Designing a nanobody against a carboxypeptidase regulatory-like domain

A leucine flanked by two glutamates marks this site on the carboxypeptidase regulatory-like domain-containing protein from a Deltaproteobacteria bacterium. Around it lie strands rich in leucine and valine, with acidic loops nearby. The binder is a nanobody of 120 residues. Every structure and effect described here is computed, and none has been measured.

Target sequence: MSFARLLAPLALLSAFTACFEKEVGCDDYAAASVQLALVNEAGDPVSGASVIATTEDGDIVCEDWDSSGVYTCGYEVSGLFVITIEAEGYDPLELELEVGLTDDECHVETVQATVVLIAPAP

Starting nanobody: QVQLQESGGGLVQAGGSLRLSCAASGRTFSVKNLAWFRQTPGKEREFVAAITLAGGVTLYADSVKGRLTISRGNAKNTVSLQMNVLKPDDTAVYYCAAQSVMRRKTADYWGQGTQVTVSS

In silico complex, binder last:
Amino acid sequence: MSFARLLAPLALLSAFTACFEKEVGCDDYAAASVQLALVNEAGDPVSGASVIATTEDGDIVCEDWDSSGVYTCGYEVSGLFVITIEAEGYDPLELELEVGLTDDECHVETVQATVVLIAPAP
Amino acid sequence: QVQLQESGGGLVQAGGSLRLSCAASGRTFSVKNLAWFRQTPGKEREFVAAITLAGGVTLYADSVKGRLTISRGNAKNTVSLQMNVLKPDDTAVYYCAAQSVMRRKTADYWGQGTQVTVSS
């Protein structure tokens, strides 16, 4: 008995449950997938960085709209993110994150992380 | 094969502080992050915090932000968890975890855990 066969019966049970119970409705809000606060060693925000997230669905340019040092990488995209960060005057950095769903599966569970950028040694 | 050694657990009164430490050893080339999870009896293991060993990127569970601080230690492949303003709800076994990808639910390797007990 394969794992795929068991999943098919479970899917049918889920459809039956959805027919019988009021499901908590998902709102129209789109959740950010990743938010990165970029700071230097002194704790000051770093704006103007190039932040690119590579996902299974393609590359995402992470946006810092008001130069606050907070970069948003996509909306409602789940799965593995490989994020490359380059900022003038700092060592480049790469990190890997996994973005999951909320318990009710209506949205991604936003990953909020703080990145400390390091200046190159003199 | 990665071994994780935790230290610093114990009994503390509410409002007090405690510092946990973890060191990773063995074949650590694939260890990119160290993390803390915790588990209370009868509940699933809960993510607490993680930090990348390169770059110092931190991630916290919402329930612990502002009270618990993860940081890299001075020794290679070490992290600590500074726990302030402790509450009885923080009572749990705290596990160090090694990860190749920063994840909220799983890890590649687990420590044996250290008990933290916060009394009223």

Numbering runs sequentially along each chain and follows no antibody scheme. At the start, the binder's CDR2 lies against the target strand around Thr114, while CDR3 pairs with the strand carrying that leucine, Leu97, and its neighbors Glu96 and Glu98. Each variant is made from the best design so far and compared with it.

Variant 1. G55Y puts an aromatic ring on a CDR2 glycine that only grazes target Leu93 and Val116. Computed binding goes down sharply. Tyr55 rests against Leu93, and binder Arg104 gains contacts with target Glu109 and Thr110, so the contacts do not explain the loss. The loop may need a backbone shape that glycine adopts most easily.

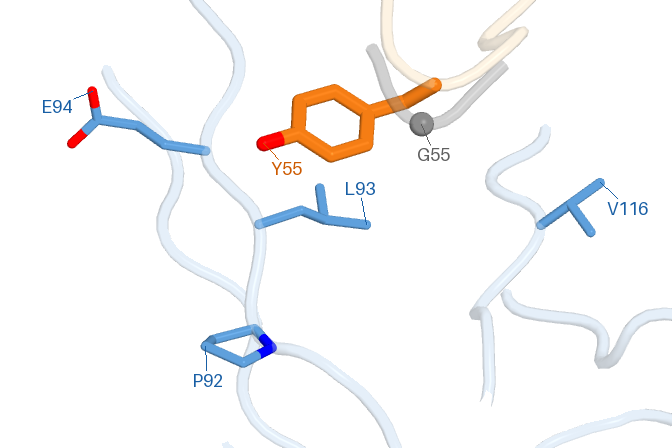
G55Y is shown near target Leu93 and Val116, with the old residue in gray, the new one in orange and the target's residues in blue. Dashes in these pictures mark polar contacts in a single prediction; the text goes by what most predictions agree on, which may be fewer bonds.

Variant 2. V57I+S100K enlarges a CDR2 valine seated on target Leu95 and Val115, and puts lysine at a CDR3 serine that brushes target Glu96. The pair is computed to be unfavorable. Ile57 keeps Val115 but trades Leu95 for Leu93, and Lys100 forms no salt bridge with Glu96. The larger side chain at 57 may fit less well, though either edit could be responsible.

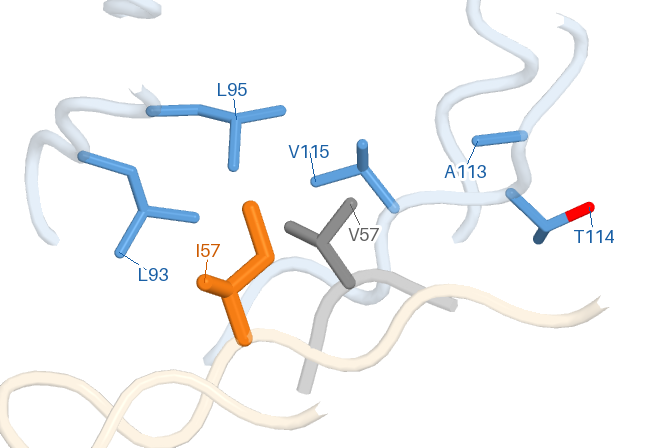
V57I is shown among target Leu93, Leu95 and Val115.

Variant 3. A54L+G55Y combines the tyrosine at binder Gly55, beside target Leu93 and Val116, with leucine at Ala54, which has no lasting target contact. Computed binding drops steeply. The nanobody cannot be placed reliably, leaving no new contacts to interpret. Leucine evidently fails to rescue the tyrosine.

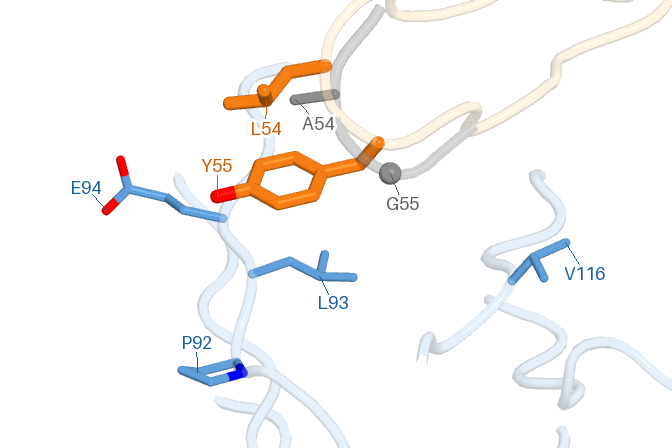
A54L+G55Y is shown near target Pro92, Leu93, Glu94 and Val116.

Variant 4. V101H replaces the CDR3 valine nestled against target Leu80, Glu96 and Leu97. Computed binding goes down. His101 loses Leu97 and the nanobody shifts, gaining some contacts elsewhere. However, binder Val57 leaves target Leu95 and Val115 for Leu93, and binder Thr58 loses its backbone hydrogen bond to target Thr114. A compact, nonpolar residue at 101 probably helps keep both loops aligned.

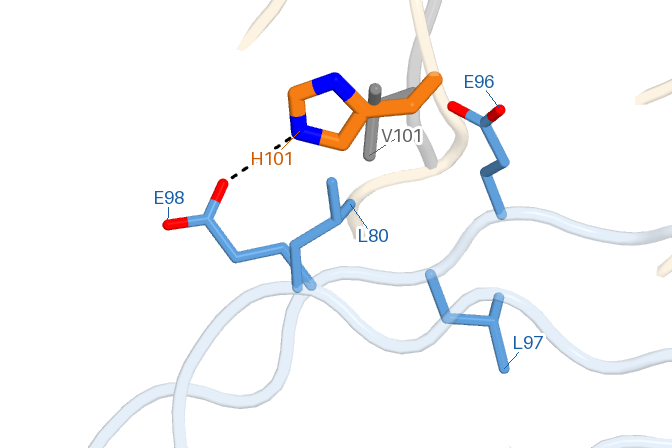
V101H is shown against target Leu80, Glu96, Leu97 and Glu98.

Variant 5. G55D+T58S places an acid at the glycine near target Leu93 and Val116, and trims the threonine whose backbone bonds to target Thr114. The combination is computed to be strongly unfavorable, and no dependable binding mode emerges. Serine favors strand geometry less than threonine does, and aspartate is poorly suited to nonpolar neighbors, so both may contribute.

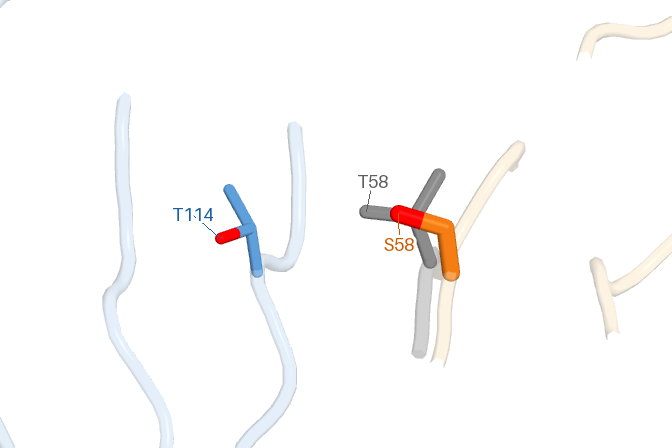
T58S is shown opposite target Thr114.

Variant 6. G55E+V57I changes the glycine that skims target Leu93 and Val116, along with the valine on target Leu95 and Val115. Computed binding falls. Glu55 finds no stable partner, and Ile57 holds Leu95 but loses Val115. Both variants containing Ile57 give up part of valine's packing, which suggests a snug fit, although neither tests isoleucine alone.

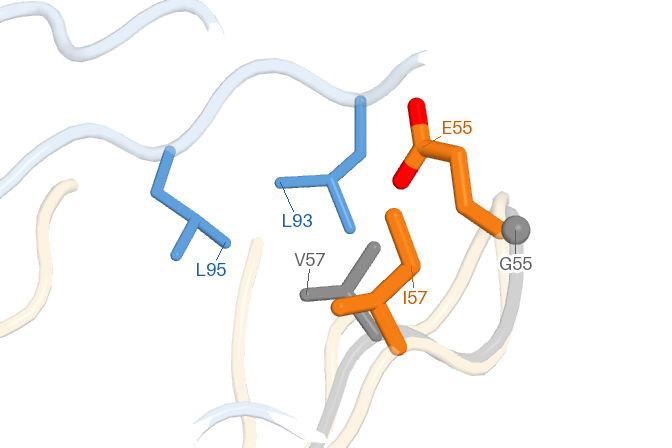
G55E+V57I is shown near target Leu93 and Leu95, with the old binder laid onto the new pose.

Variant 7. S100V+R104L makes two CDR3 positions nonpolar, where the serine lightly touches target Glu96 and the arginine lightly touches target Glu109. This is computed to be unfavorable. Leu104 reaches target Val111, while Val100 has no steady contact. The added packing may be too little to pay for removing polar groups beside an acidic surface.

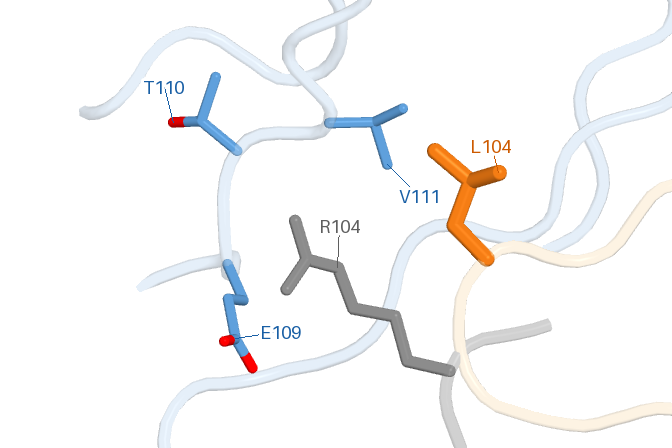
R104L is shown beside target Glu109, Thr110 and Val111.

Variant 8. G55S adds just a small polar side chain to the glycine bordering target Leu93 and Val116. Computed binding goes down, and Ser55 makes only a glancing contact with Val116. Since even serine carries a cost, glycine's backbone freedom or lack of bulk probably matters here.

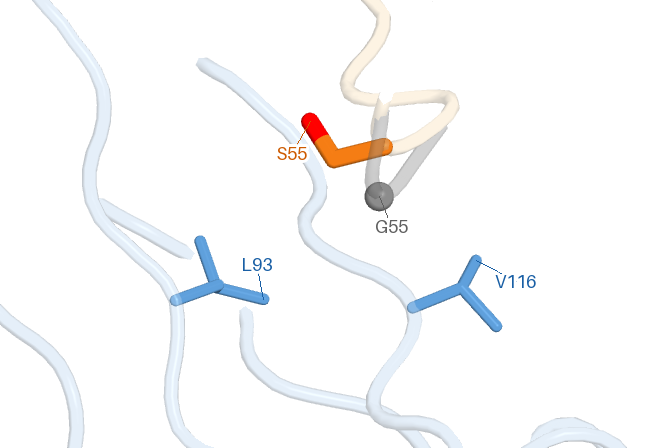
G55S is shown with target Leu93 and Val116.

Variant 9. G55F+V101R puts phenylalanine at the glycine near target Leu93 and Val116, and arginine at the valine on target Leu80, Glu96 and Leu97. Computed binding falls a long way, with no trustworthy placement of the nanobody. Despite the nearby glutamates, a long charged side chain may be a poor match for the leucines, though losing Gly55 could suffice to explain the result.

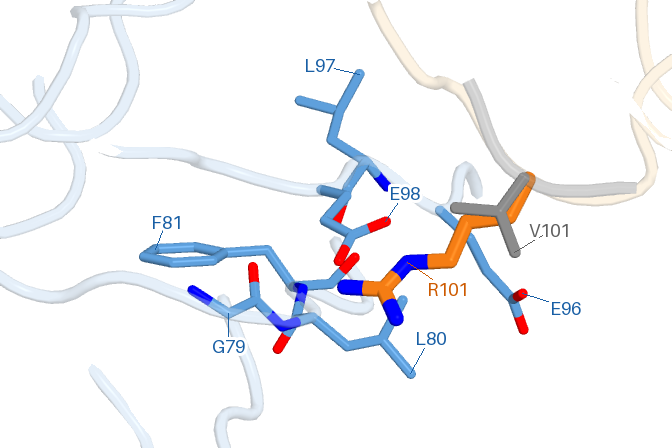
V101R is shown near target Leu80, Glu96, Leu97 and Glu98, with the variant laid onto the earlier design's pose.

Variant 10. G55D+M102R introduces charges at the glycine beside target Leu93 and Val116 and at a CDR3 methionine. That methionine covers target Leu97 and pairs its backbone with those of Glu96 and Glu98. The edits are computed to be highly unfavorable, and the binding geometry becomes uncertain. Charge over Leu97 could be costly, but G55D prevents a separate verdict on arginine.

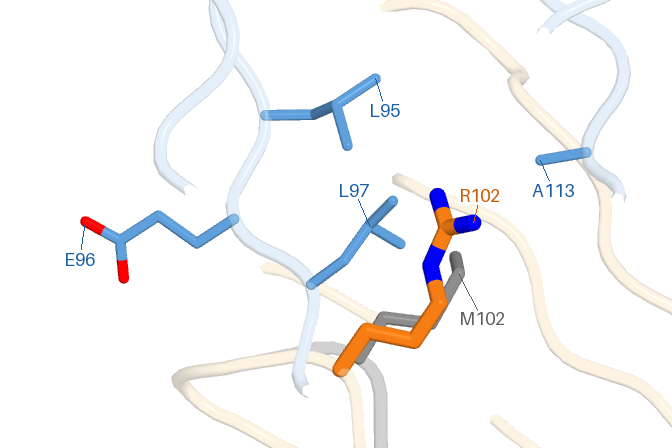
M102R is shown near target Leu95, Leu97 and Ala113, with the variant laid onto the earlier design's pose.

Variant 11. M102L exchanges the same methionine, lying on target Leu97 between backbone bonds to Glu96 and Glu98, for leucine. Computed binding goes up sharply, and this becomes the best design so far. Leu102 keeps those contacts, while over in CDR2, Gly56 gains a backbone hydrogen bond to target Val116. Leucine is less flexible than methionine and may seat the whole interface more firmly.

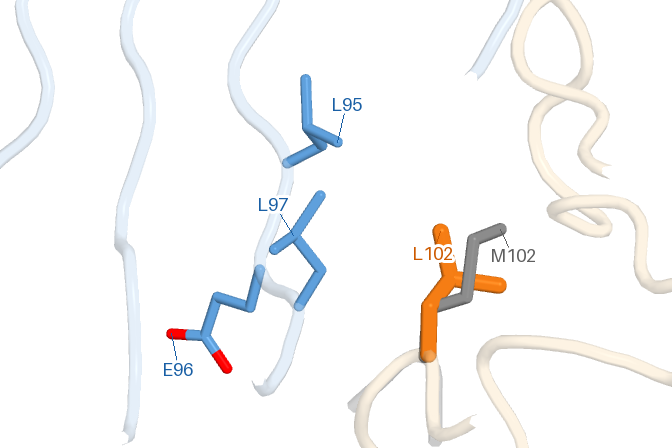
M102L is shown against target Leu95, Glu96 and Leu97.

Variant 12. V57L+V101A, made with Leu102 in place, lengthens the valine now touching target Leu93, Leu95 and Val115, and shortens the one on target Leu80, Glu96 and Leu97. Computed binding goes down heavily, and no reliable complex is predicted. Crowding at 57 and a gap at 101 are both plausible, but cannot be separated here.

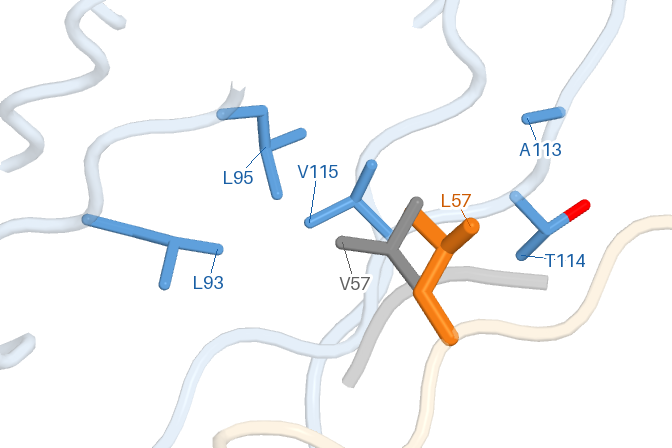
V57L is shown among target Leu93, Leu95 and Val115.

Variant 13. R103N+R104Q swaps two CDR3 arginines for neutral amides. In the best design so far, Arg103 lies against target Glu98 and forms a salt bridge with it, while Arg104 forms one with target Glu109. The swap is computed to be favorable, and both edits are carried forward. Asn103 still contacts Glu98, and Gln104 bonds to the backbone of target Thr110 while leaning on Val111. Binder Lys105 also gains a hydrogen bond to the backbone of target Leu101. Together these close contacts may outweigh the salt bridges, which often contribute little when exposed to water.

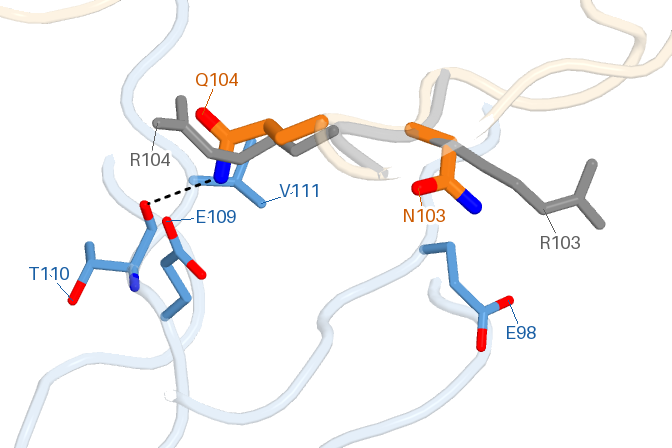
R103N+R104Q is shown with target Glu98, Glu109, Thr110 and Val111.

Variant 14. L102V shortens the leucine that sits on target Leu97 and pairs with the backbone of Glu96 and Glu98. Computed binding drops markedly. Val102 preserves these contacts, but the hydrogen bonds from binder Gly56 to target Val116 and from binder Gln104 to target Thr110 disappear. Side-chain shape at 102 seems to influence how both loops settle.

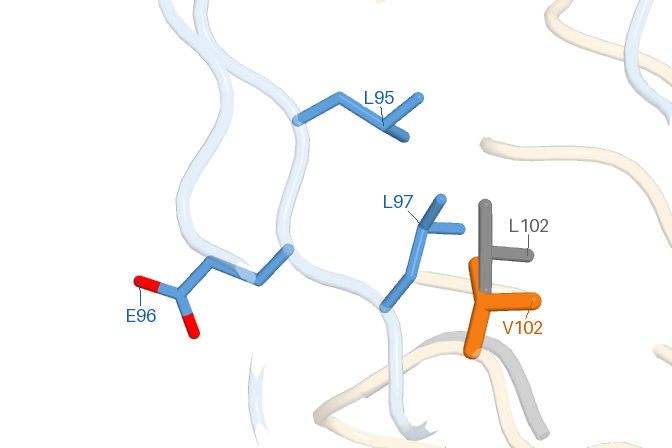
L102V is shown against target Leu95, Glu96 and Leu97.

Variant 15. G56L+K105Q alters the glycine whose backbone bonds to target Val116, and the lysine that bonds to the backbone of target Leu101 and forms a salt bridge with Glu109. Computed binding goes up, so both edits join the best design so far. Leu56 keeps the backbone bond and spreads over target Leu93, Val116 and Ile118. Gln105 retains the bond to Leu101, touches target Gly100 and hydrogen-bonds to Glu109. Covering the nonpolar patch is a likely benefit, although the glutamine may contribute as well.

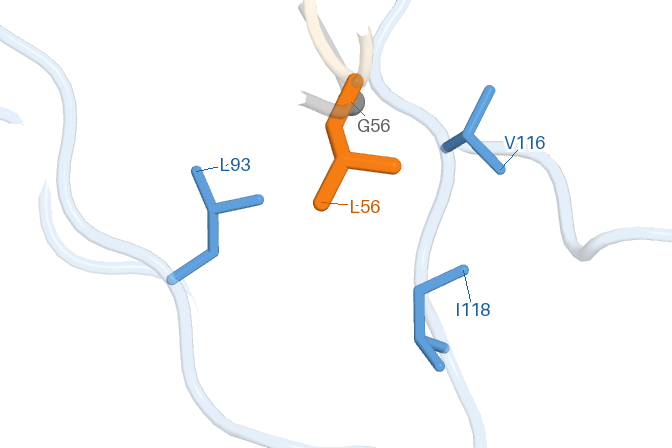
G56L is shown with target Leu93, Val116 and Ile118.

Variant 16. L102Y puts an aromatic ring at the leucine that covers target Leu97 and bonds through its backbone to Glu96 and Glu98. The edit is computed to be unfavorable. Tyr102 reaches target Val111 as well as Leu97, and binder Gln104 gains contacts with target Glu109, but the backbone bond to Glu96 is lost. Making room for the ring probably strains the strand pairing.

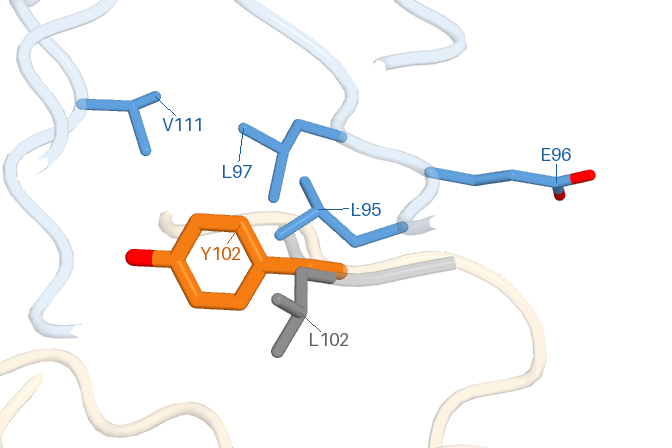
L102Y is shown with target Leu95, Glu96, Leu97 and Val111.

Variant 17. S100E+L102T changes the serine that brushes target Glu96, and the leucine on target Leu97 whose backbone pairs with Glu96 and Glu98. Computed binding declines. Thr102 still touches Leu97 and bonds to the target backbone, but its link to Glu96 is no longer backbone to backbone. Glu100 has no steady partner, and binder Val101 loses target Leu80. Repulsion from Glu96, poorer coverage of Leu97, or both could be responsible.

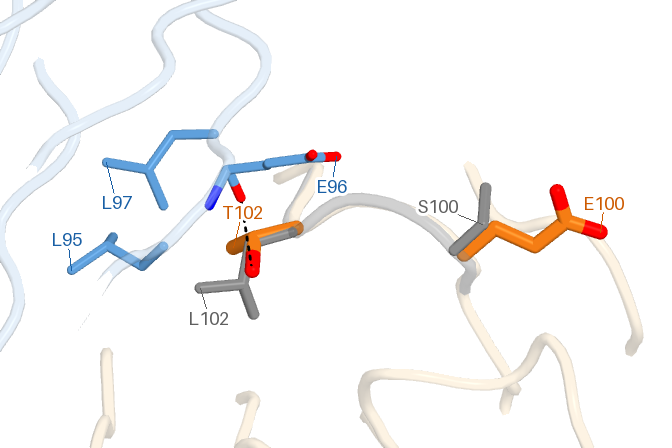
S100E+L102T is shown near target Leu95, Glu96 and Leu97.

The best design overall is variant 15, which carries G56L+M102L+R103N+R104Q+K105Q. Its computed binding is far better than that of the starting nanobody, and its interface is predicted with confidence.

Final nanobody: QVQLQESGGGLVQAGGSLRLSCAASGRTFSVKNLAWFRQTPGKEREFVAAITLAGLVTLYADSVKGRLTISRGNAKNTVSLQMNVLKPDDTAVYYCAAQSVLNQQTADYWGQGTQVTVSS

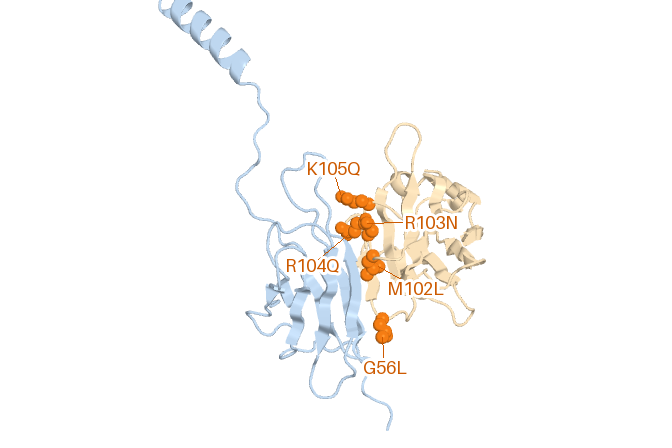
The final complex is shown with the target in pale blue, the binder in pale orange and the side chains that differ from the start as orange spheres.

The predictions favor a binder that pairs its backbone with the target's strands and covers the neighboring nonpolar side chains. In CDR2, Leu56 and Thr58 bond to target Val116 and Thr114, with Leu56 covering the patch around Leu93 and Ile118, and binder Val57 resting on target Val115. In CDR3, compact Val101 fits against target Leu80 and Leu97, while Leu102 covers Leu97 and pairs with Glu96 and Glu98. Leucine at 102 is the clearest individual preference, ahead of methionine, valine and tyrosine. At binder positions 103 to 105, neutral amides are favored in the combinations tried, even beside target glutamates, with the glutamines reaching the backbone of the target's loops.

The predictions argue against replacing binder Gly55 or putting histidine at 101. Less directly, they also discourage enlarging Val57, making other changes at Val101 or replacing Ser100, since those edits appear only in pairs. Above all, they favor side chains that add contact while leaving the backbone pairing intact.